# Mutations in a minibinder against a cathepsin L1-like protein

The target is a cathepsin L1-like protein from Endopterygota.

Target sequence: MVIHPKAGDCKYQERLSVANITSWTILPARDERALEAAVATIGPIAASVNASPKTFQLYHSGVYDDPACTSDKVNHAMLIVGYTKNAWILKNWWGTGWGEDGYMRLRKGKNRCGIANYAGYAKI

Starting binder sequence: MWRLLSYEEDRDGTAMYVYYDDDLNAYMMIFRFKLRGGKWRYAAAVFFKDDDGDVYDVEFYFFRDFHH

This is the structural model for those sequences.
Amino acid sequence: MVIHPKAGDCKYQERLSVANITSWTILPARDERALEAAVATIGPIAASVNASPKTFQLYHSGVYDDPACTSDKVNHAMLIVGYTKNAWILKNWWGTGWGEDGYMRLRKGKNRCGIANYAGYAKI
Amino acid sequence: MWRLLSYEEDRDGTAMYVYYDDDLNAYMMIFRFKLRGGKWRYAAAVFFKDDDGDVYDVEFYFFRDFHH
Repeated sequence: MVIHPKAGDCKYQERLSVANITSWTILPARDERALEAAVATIGPIAASVNASPKTFQLYHSGVYDDPACTSDKVNHAMLIVGYTKNAWILKNWWGTGWGEDGYMRLRKGKNRCGIANYAGYAKI
Repeated sequence: MWRLLSYEEDRDGTAMYVYYDDDLNAYMMIFRFKLRGGKWRYAAAVFFKDDDGDVYDVEFYFFRDFHH
């Protein structure tokens, strides 16, 4: 299977081959209850976030809840690997020196950073 | 043309790839992860940027196998 980035572009790469595209679902936008249920039943969920704030980029520890991390845009993807009552647990890819060994705890319940804006999963 | 910018893998096999396509002005993040039932899967998020650098569209793909 080849990832086709946009209609009308015929130059997708042989070396970016994927097999067995399956049906998949975008979760309801801004619905953290649906996102929570998906994580609980399916496992890790690819989600997009707004990573623009400096506090996000410099995040070291704790439950991240900077109101400057608005939900009006997303520009980065992370893997939701779990949650607590108060936080999503996200895997980032900026090395283990970022955050809590490469993870972020992100405030749950406020659509902080647009965590529920664009998240998808494959139906099993 | 998608070109690889970065690749990282955890000890448990969870991994991420970042690609960029200059013609589309887009970047793609591909995750390899294990479902609750133990099966490995891939998901991709593709971010399309406008001329100001702002993301205007995101597309998600799911697949079982991935080769560079």

Every structure and binding outcome described here is a computational prediction, not a measurement.

## Candidate 1: A45H

With A45H, predicted affinity increases greatly. On binder strand 4, alanine only grazes target A77. Histidine reaches target A46, A47, S48 and A77, hydrogen-bonding to S48 and the A46 backbone, and the pose shifts. It probably fills an underused space while satisfying polar groups there. This design becomes the baseline.

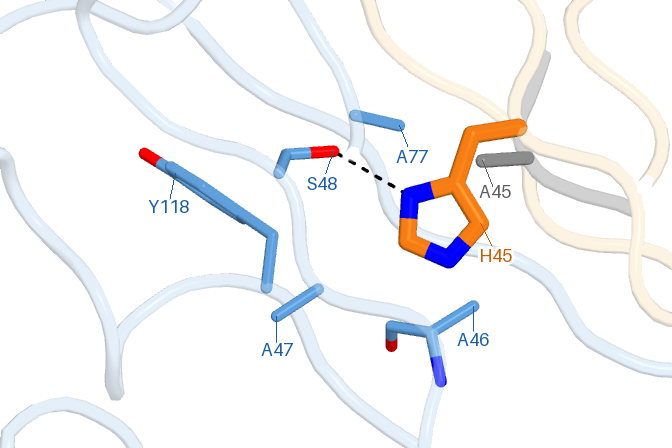
A45H, with the old side chain in gray, the new one in orange, and target A46, A47, S48 and A77 in blue. These views use one predicted model apiece and draw its polar contacts as dashes; some don't hold up in repeat predictions, and the text doesn't count them.

## Candidate 2: F62D

F62D is predicted to destabilize the complex. The strand 5 phenylalanine lies against target I21, W24, G120, Y121 and A122. Aspartate keeps only Y121 and A122, and its new hydrogen bond to the A122 backbone apparently cannot repay the lost hydrophobic contact. The baseline keeps F62.

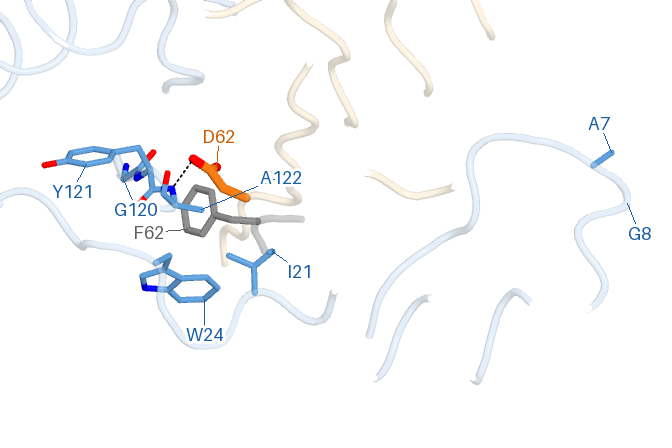
F62D beside target I21, W24, Y121 and A122.

## Candidate 3: H67R

H67R leaves predicted affinity about the same. Either residue joins strand 5 to target S17 through backbone hydrogen bonding, which plausibly depends little on the side chain. The mutation is not kept.

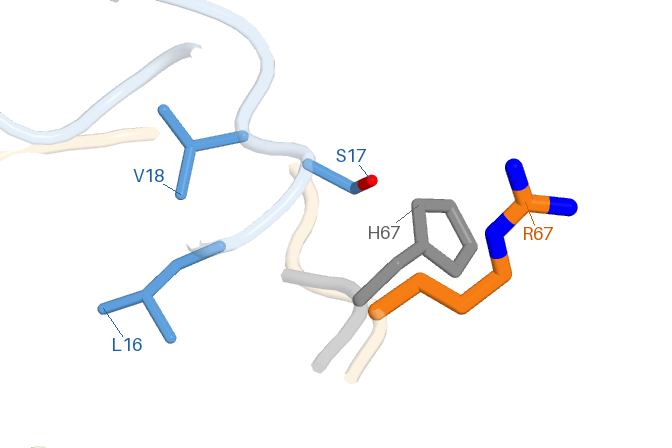
H67R with target L16, S17 and V18.

## Candidate 4: V58K

The V58K candidate is expected to be a much weaker binder. Valine on strand 5 only skims the target, whereas lysine presses against target V74 and Y118. The pose shifts, and binder Y27 loses its hydrogen bond to target N75. A long, charged side chain may fit poorly between these largely nonpolar neighbours. The baseline retains V58.

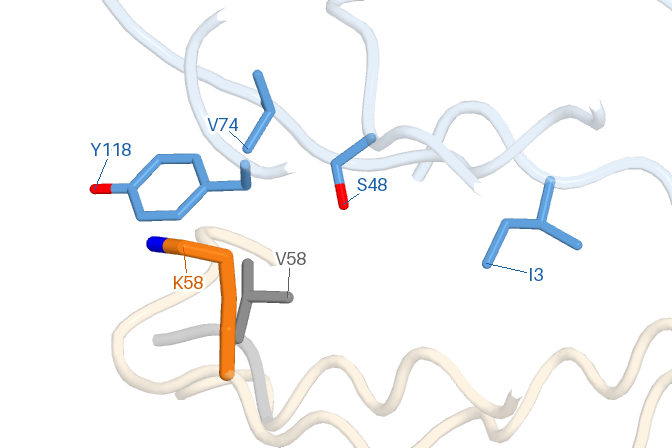
V58K near target S48, V74 and Y118.

## Candidate 5: F47L

Predicted affinity decreases with F47L. The strand 4 ring covers target S48 and the stretch from V74 to A77, but leucine reaches only N75 and H76. Binder Y27 also lets go of target N75. Hydrophobicity without the ring's breadth seems insufficient, and F47 stays.

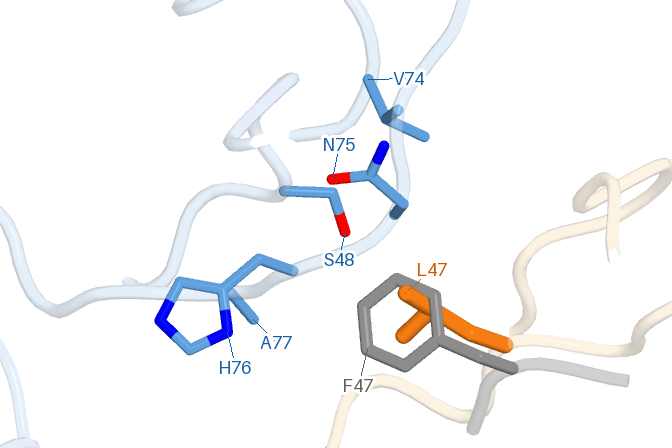
F47L against target S48 and V74 through A77.

## Candidate 6: F33L

F33L is predicted to leave the complex about as stable as before. Leucine on strand 3 meets target P44 and L79 just as phenylalanine does, suggesting that this nonpolar patch does not require a ring. The baseline is unchanged.

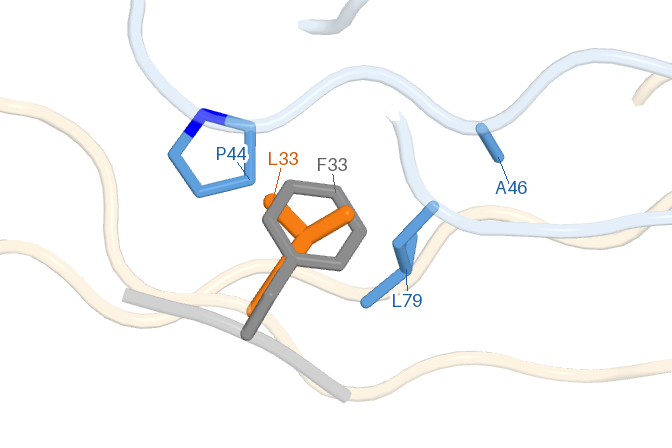
F33L beside target P44 and L79.

## Candidate 7: M1Y and Y56L

Together, M1Y and Y56L are expected to give a weaker binder. The binder's terminal methionine rests against target R15, and Y56 on strand 5 brushes target I3. Neither replacement holds a lasting contact. Either mutation could be responsible, and both are dropped.

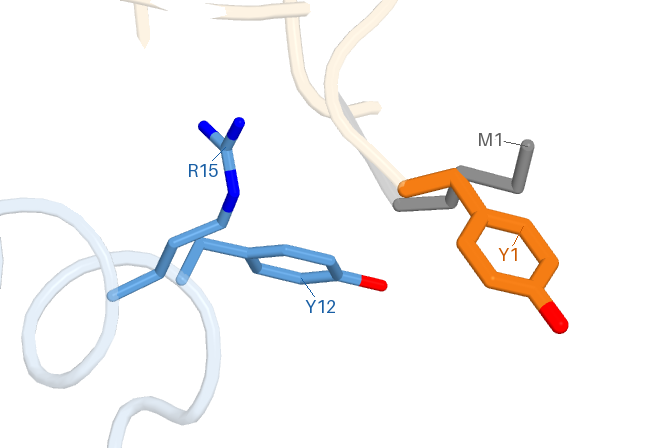
M1Y with target Y12 and R15.

## Candidate 8: E59A and H67R

Combining E59A with H67R is predicted to destabilize the complex. Binder strand 5 loses both the E59 salt bridge to target K11 and the backbone bond from position 67 to target S17. Since H67R alone is neutral, suspicion falls on removing the acid, though the mutations may interact. Neither is kept.

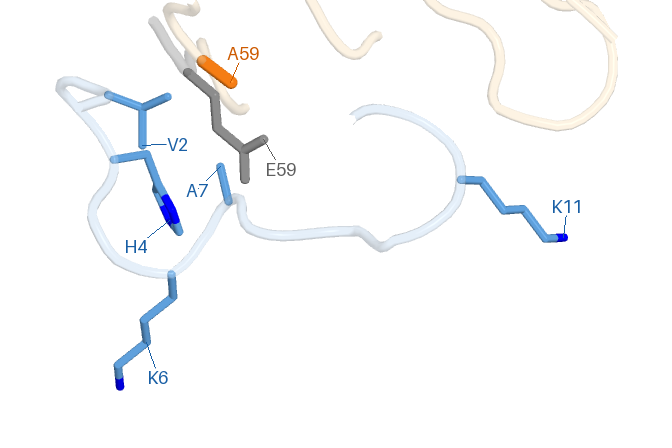
E59A near target K6 and K11.

## Candidate 9: F47L and D57H

Predicted affinity decreases when F47L is paired with D57H. Leucine again reaches only target N75 and H76, while histidine on strand 5 gives up aspartate's faint contacts with target I3 and H4. F47L could account for the decline, with no evident rescue by D57H. The baseline stands.

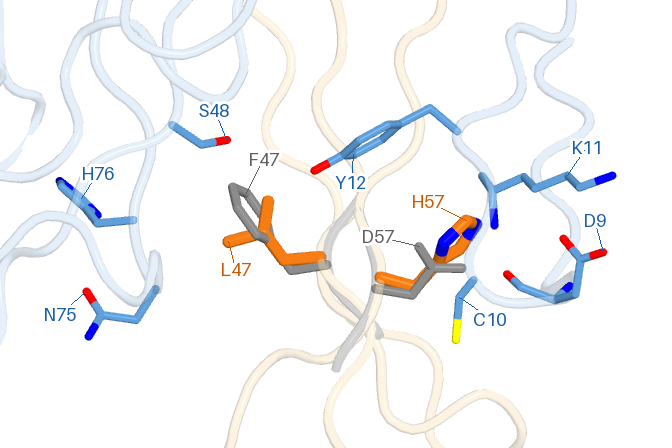
F47L and D57H with target residues including K11, S48, N75 and H76.

## Candidate 10: F60M

F60M is expected to make a stronger binder. Methionine on strand 5 preserves contact with target I26, Y118 and A119, but gives up target P5 and a backbone bond to K6. The pose shifts, and binder H45 now touches target Y118. A flexible hydrophobic chain may let the strands settle more comfortably. F60M joins A45H in the baseline.

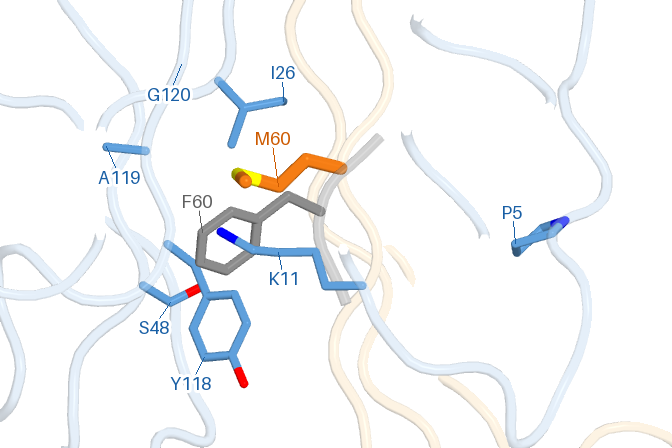
F60M among target P5, I26, Y118 and A119.

## Candidate 11: E8D

Predicted affinity holds steady with E8D. Both acids lean on target W93 from strand 1, so the extra length of glutamate appears unnecessary. The baseline keeps E8.

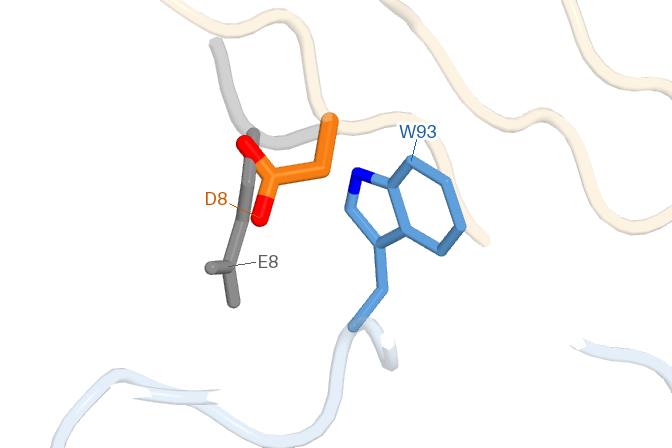
E8D beside target W93.

## Candidate 12: E59Y and H67W

The candidate carrying E59Y and H67W is expected to bind about as well as the baseline. Both original strand 5 residues now make only marginal contact. Tyrosine adds a hydrogen bond to target K6, and tryptophan lies against target S17 and A19. These contacts do not explain the lack of benefit, and neither mutation is retained.

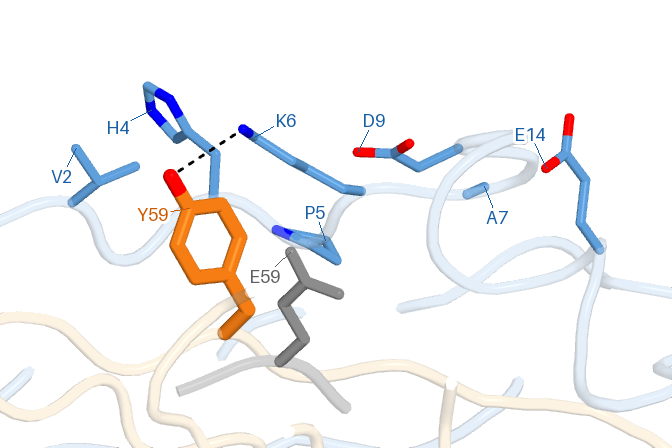
E59Y near target P5 and K6.

## Candidate 13: Y61Q

Y61Q makes no appreciable difference to predicted affinity. The strand 5 tyrosine has no persistent partner on the target, and glutamine merely grazes target I3, so little seems to be at stake. The baseline stays as it is.

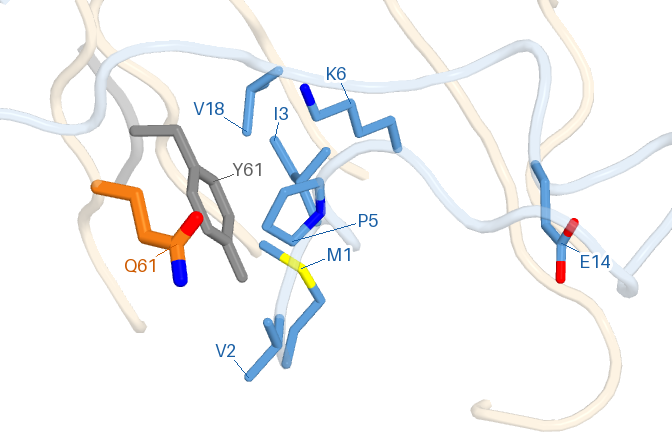
Y61Q near target I3 and neighbouring residues.

## Candidate 14: S6Q and R41V

S6Q and R41V together are predicted to stabilize the complex. On strand 1, glutamine hydrogen-bonds to the backbone of target W93, where serine has no regular contact. On strand 4, valine sits against target I124, which arginine only skims, and binder L35, K39 and R64 also gain contact with it. Longer polar reach, closer nonpolar packing or both may help. Both mutations enter the baseline.

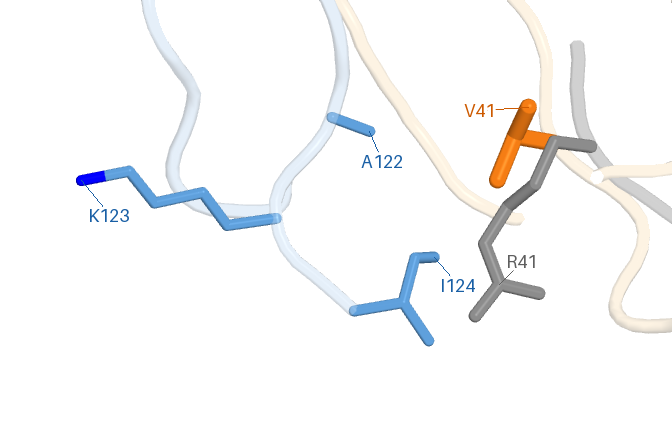
R41V with target A122, K123 and I124.

## Candidate 15: F31Y

With F31Y, predicted affinity decreases. The strand 3 phenylalanine nestles among target A46, A77, M78 and W93. Tyrosine trades A46 and M78 for L79, while binder Q6, E8 and T14 lose their interactions with target W93. The added hydroxyl probably displaces the ring in a snug nonpolar site. F31 remains.

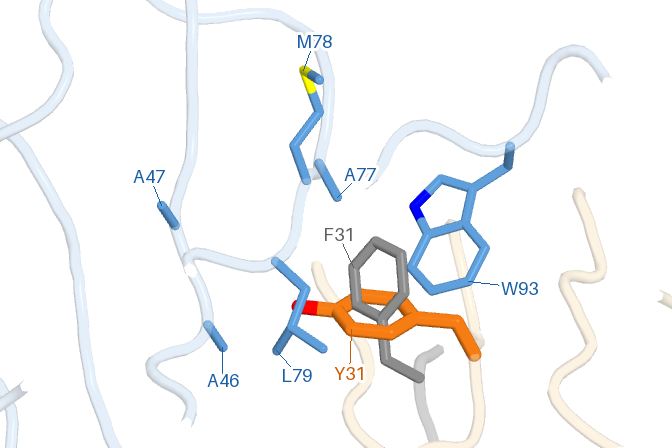
F31Y among target A46, A77, M78, L79 and W93.

## Candidate 16: W2Y and F47V

A much weaker binder is expected from W2Y with F47V. Tryptophan in the binder's terminal loop contacts target R15 and L16, whereas tyrosine only brushes Y12 and R15. Valine reduces the broad footprint of binder F47 to a faint touch on target N75. This echoes F47L, although the two mutations' shares cannot be separated. Both are discarded.

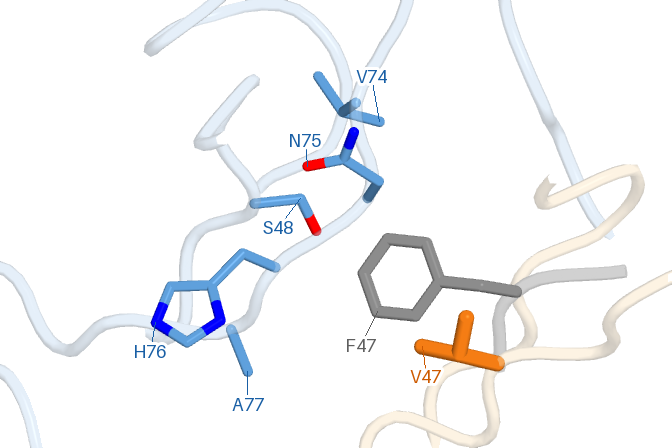
F47V facing target S48 and V74 through A77.

## Candidate 17: Y61A

Y61A is predicted neither to stabilize nor to destabilize the complex. A glancing contact with target H4 gives way to one with target I3, suggesting that the ring contributes little. The mutation is not carried forward.

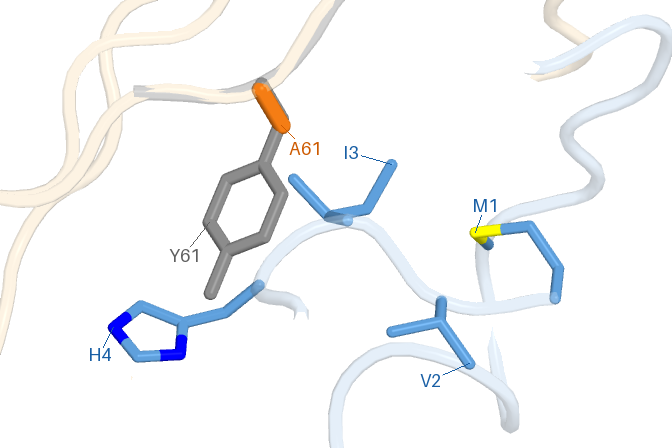
Y61A near target I3 and H4.

## Candidate 18: Y61M

Predicted affinity is essentially unchanged by Y61M. Methionine loses the light touch on target H4 and finds no stable partner, consistent with a peripheral position. Binder Q6 also loses its hydrogen bond to target W93, hinting that this bond is dispensable. The baseline keeps Y61.

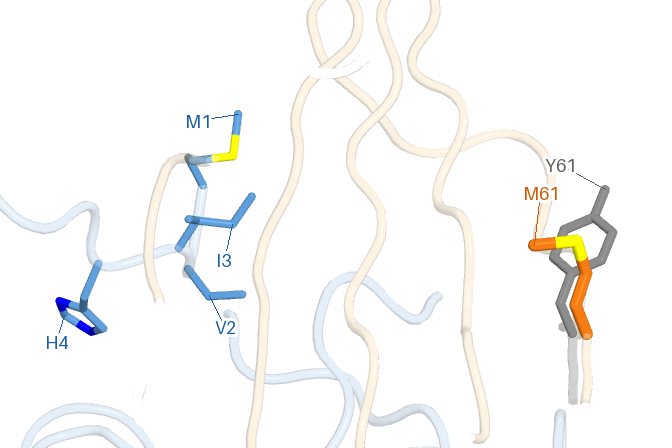
Y61M beside target M1 through H4.

## The resulting design

The best design is candidate 14, which carries S6Q, R41V, A45H and F60M. It is expected to be a much stronger binder than the starting design, and its interface is predicted with confidence.

Final binder sequence: MWRLLQYEEDRDGTAMYVYYDDDLNAYMMIFRFKLRGGKWVYAAHVFFKDDDGDVYDVEMYFFRDFHH

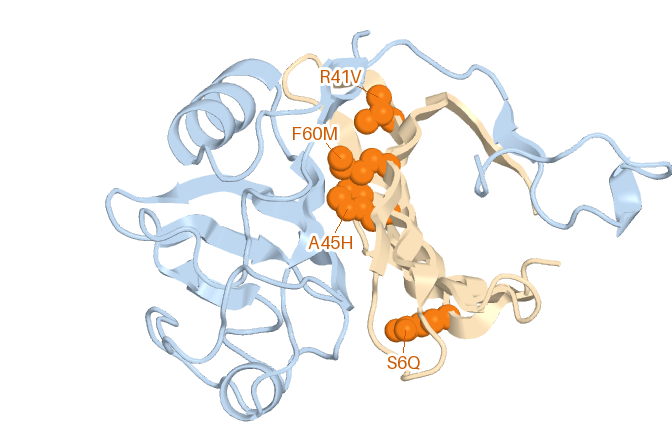
The final complex, with the target in pale blue, the binder in pale orange and the side chains of S6Q, R41V, A45H and F60M as orange spheres.

## What this target wants from a binder

The predictions favor a largely hydrophobic sheet face with a well-placed polar residue: histidine at binder position 45, hydrogen-bonded to target S48 and the A46 backbone. Around it they favor phenylalanine at 31 for the site by target M78 and W93, at 47 for target V74 through A77, and at 62 for the patch around target W24. Methionine is preferred to phenylalanine at 60, while either leucine or phenylalanine serves at 33. Glutamine at 6 and valine at 41 are favored as a pair, reaching target W93 and I124 respectively.

The predictions disfavor smaller aliphatic residues at binder position 47, a ring hydroxyl at 31, and the charges of lysine at 58 or aspartate at 62. Position 61 tolerates varied side chains, and position 8 accepts either acid. Extra contacts at the periphery do not necessarily raise predicted affinity, so preserving the fit of the central side chains comes first.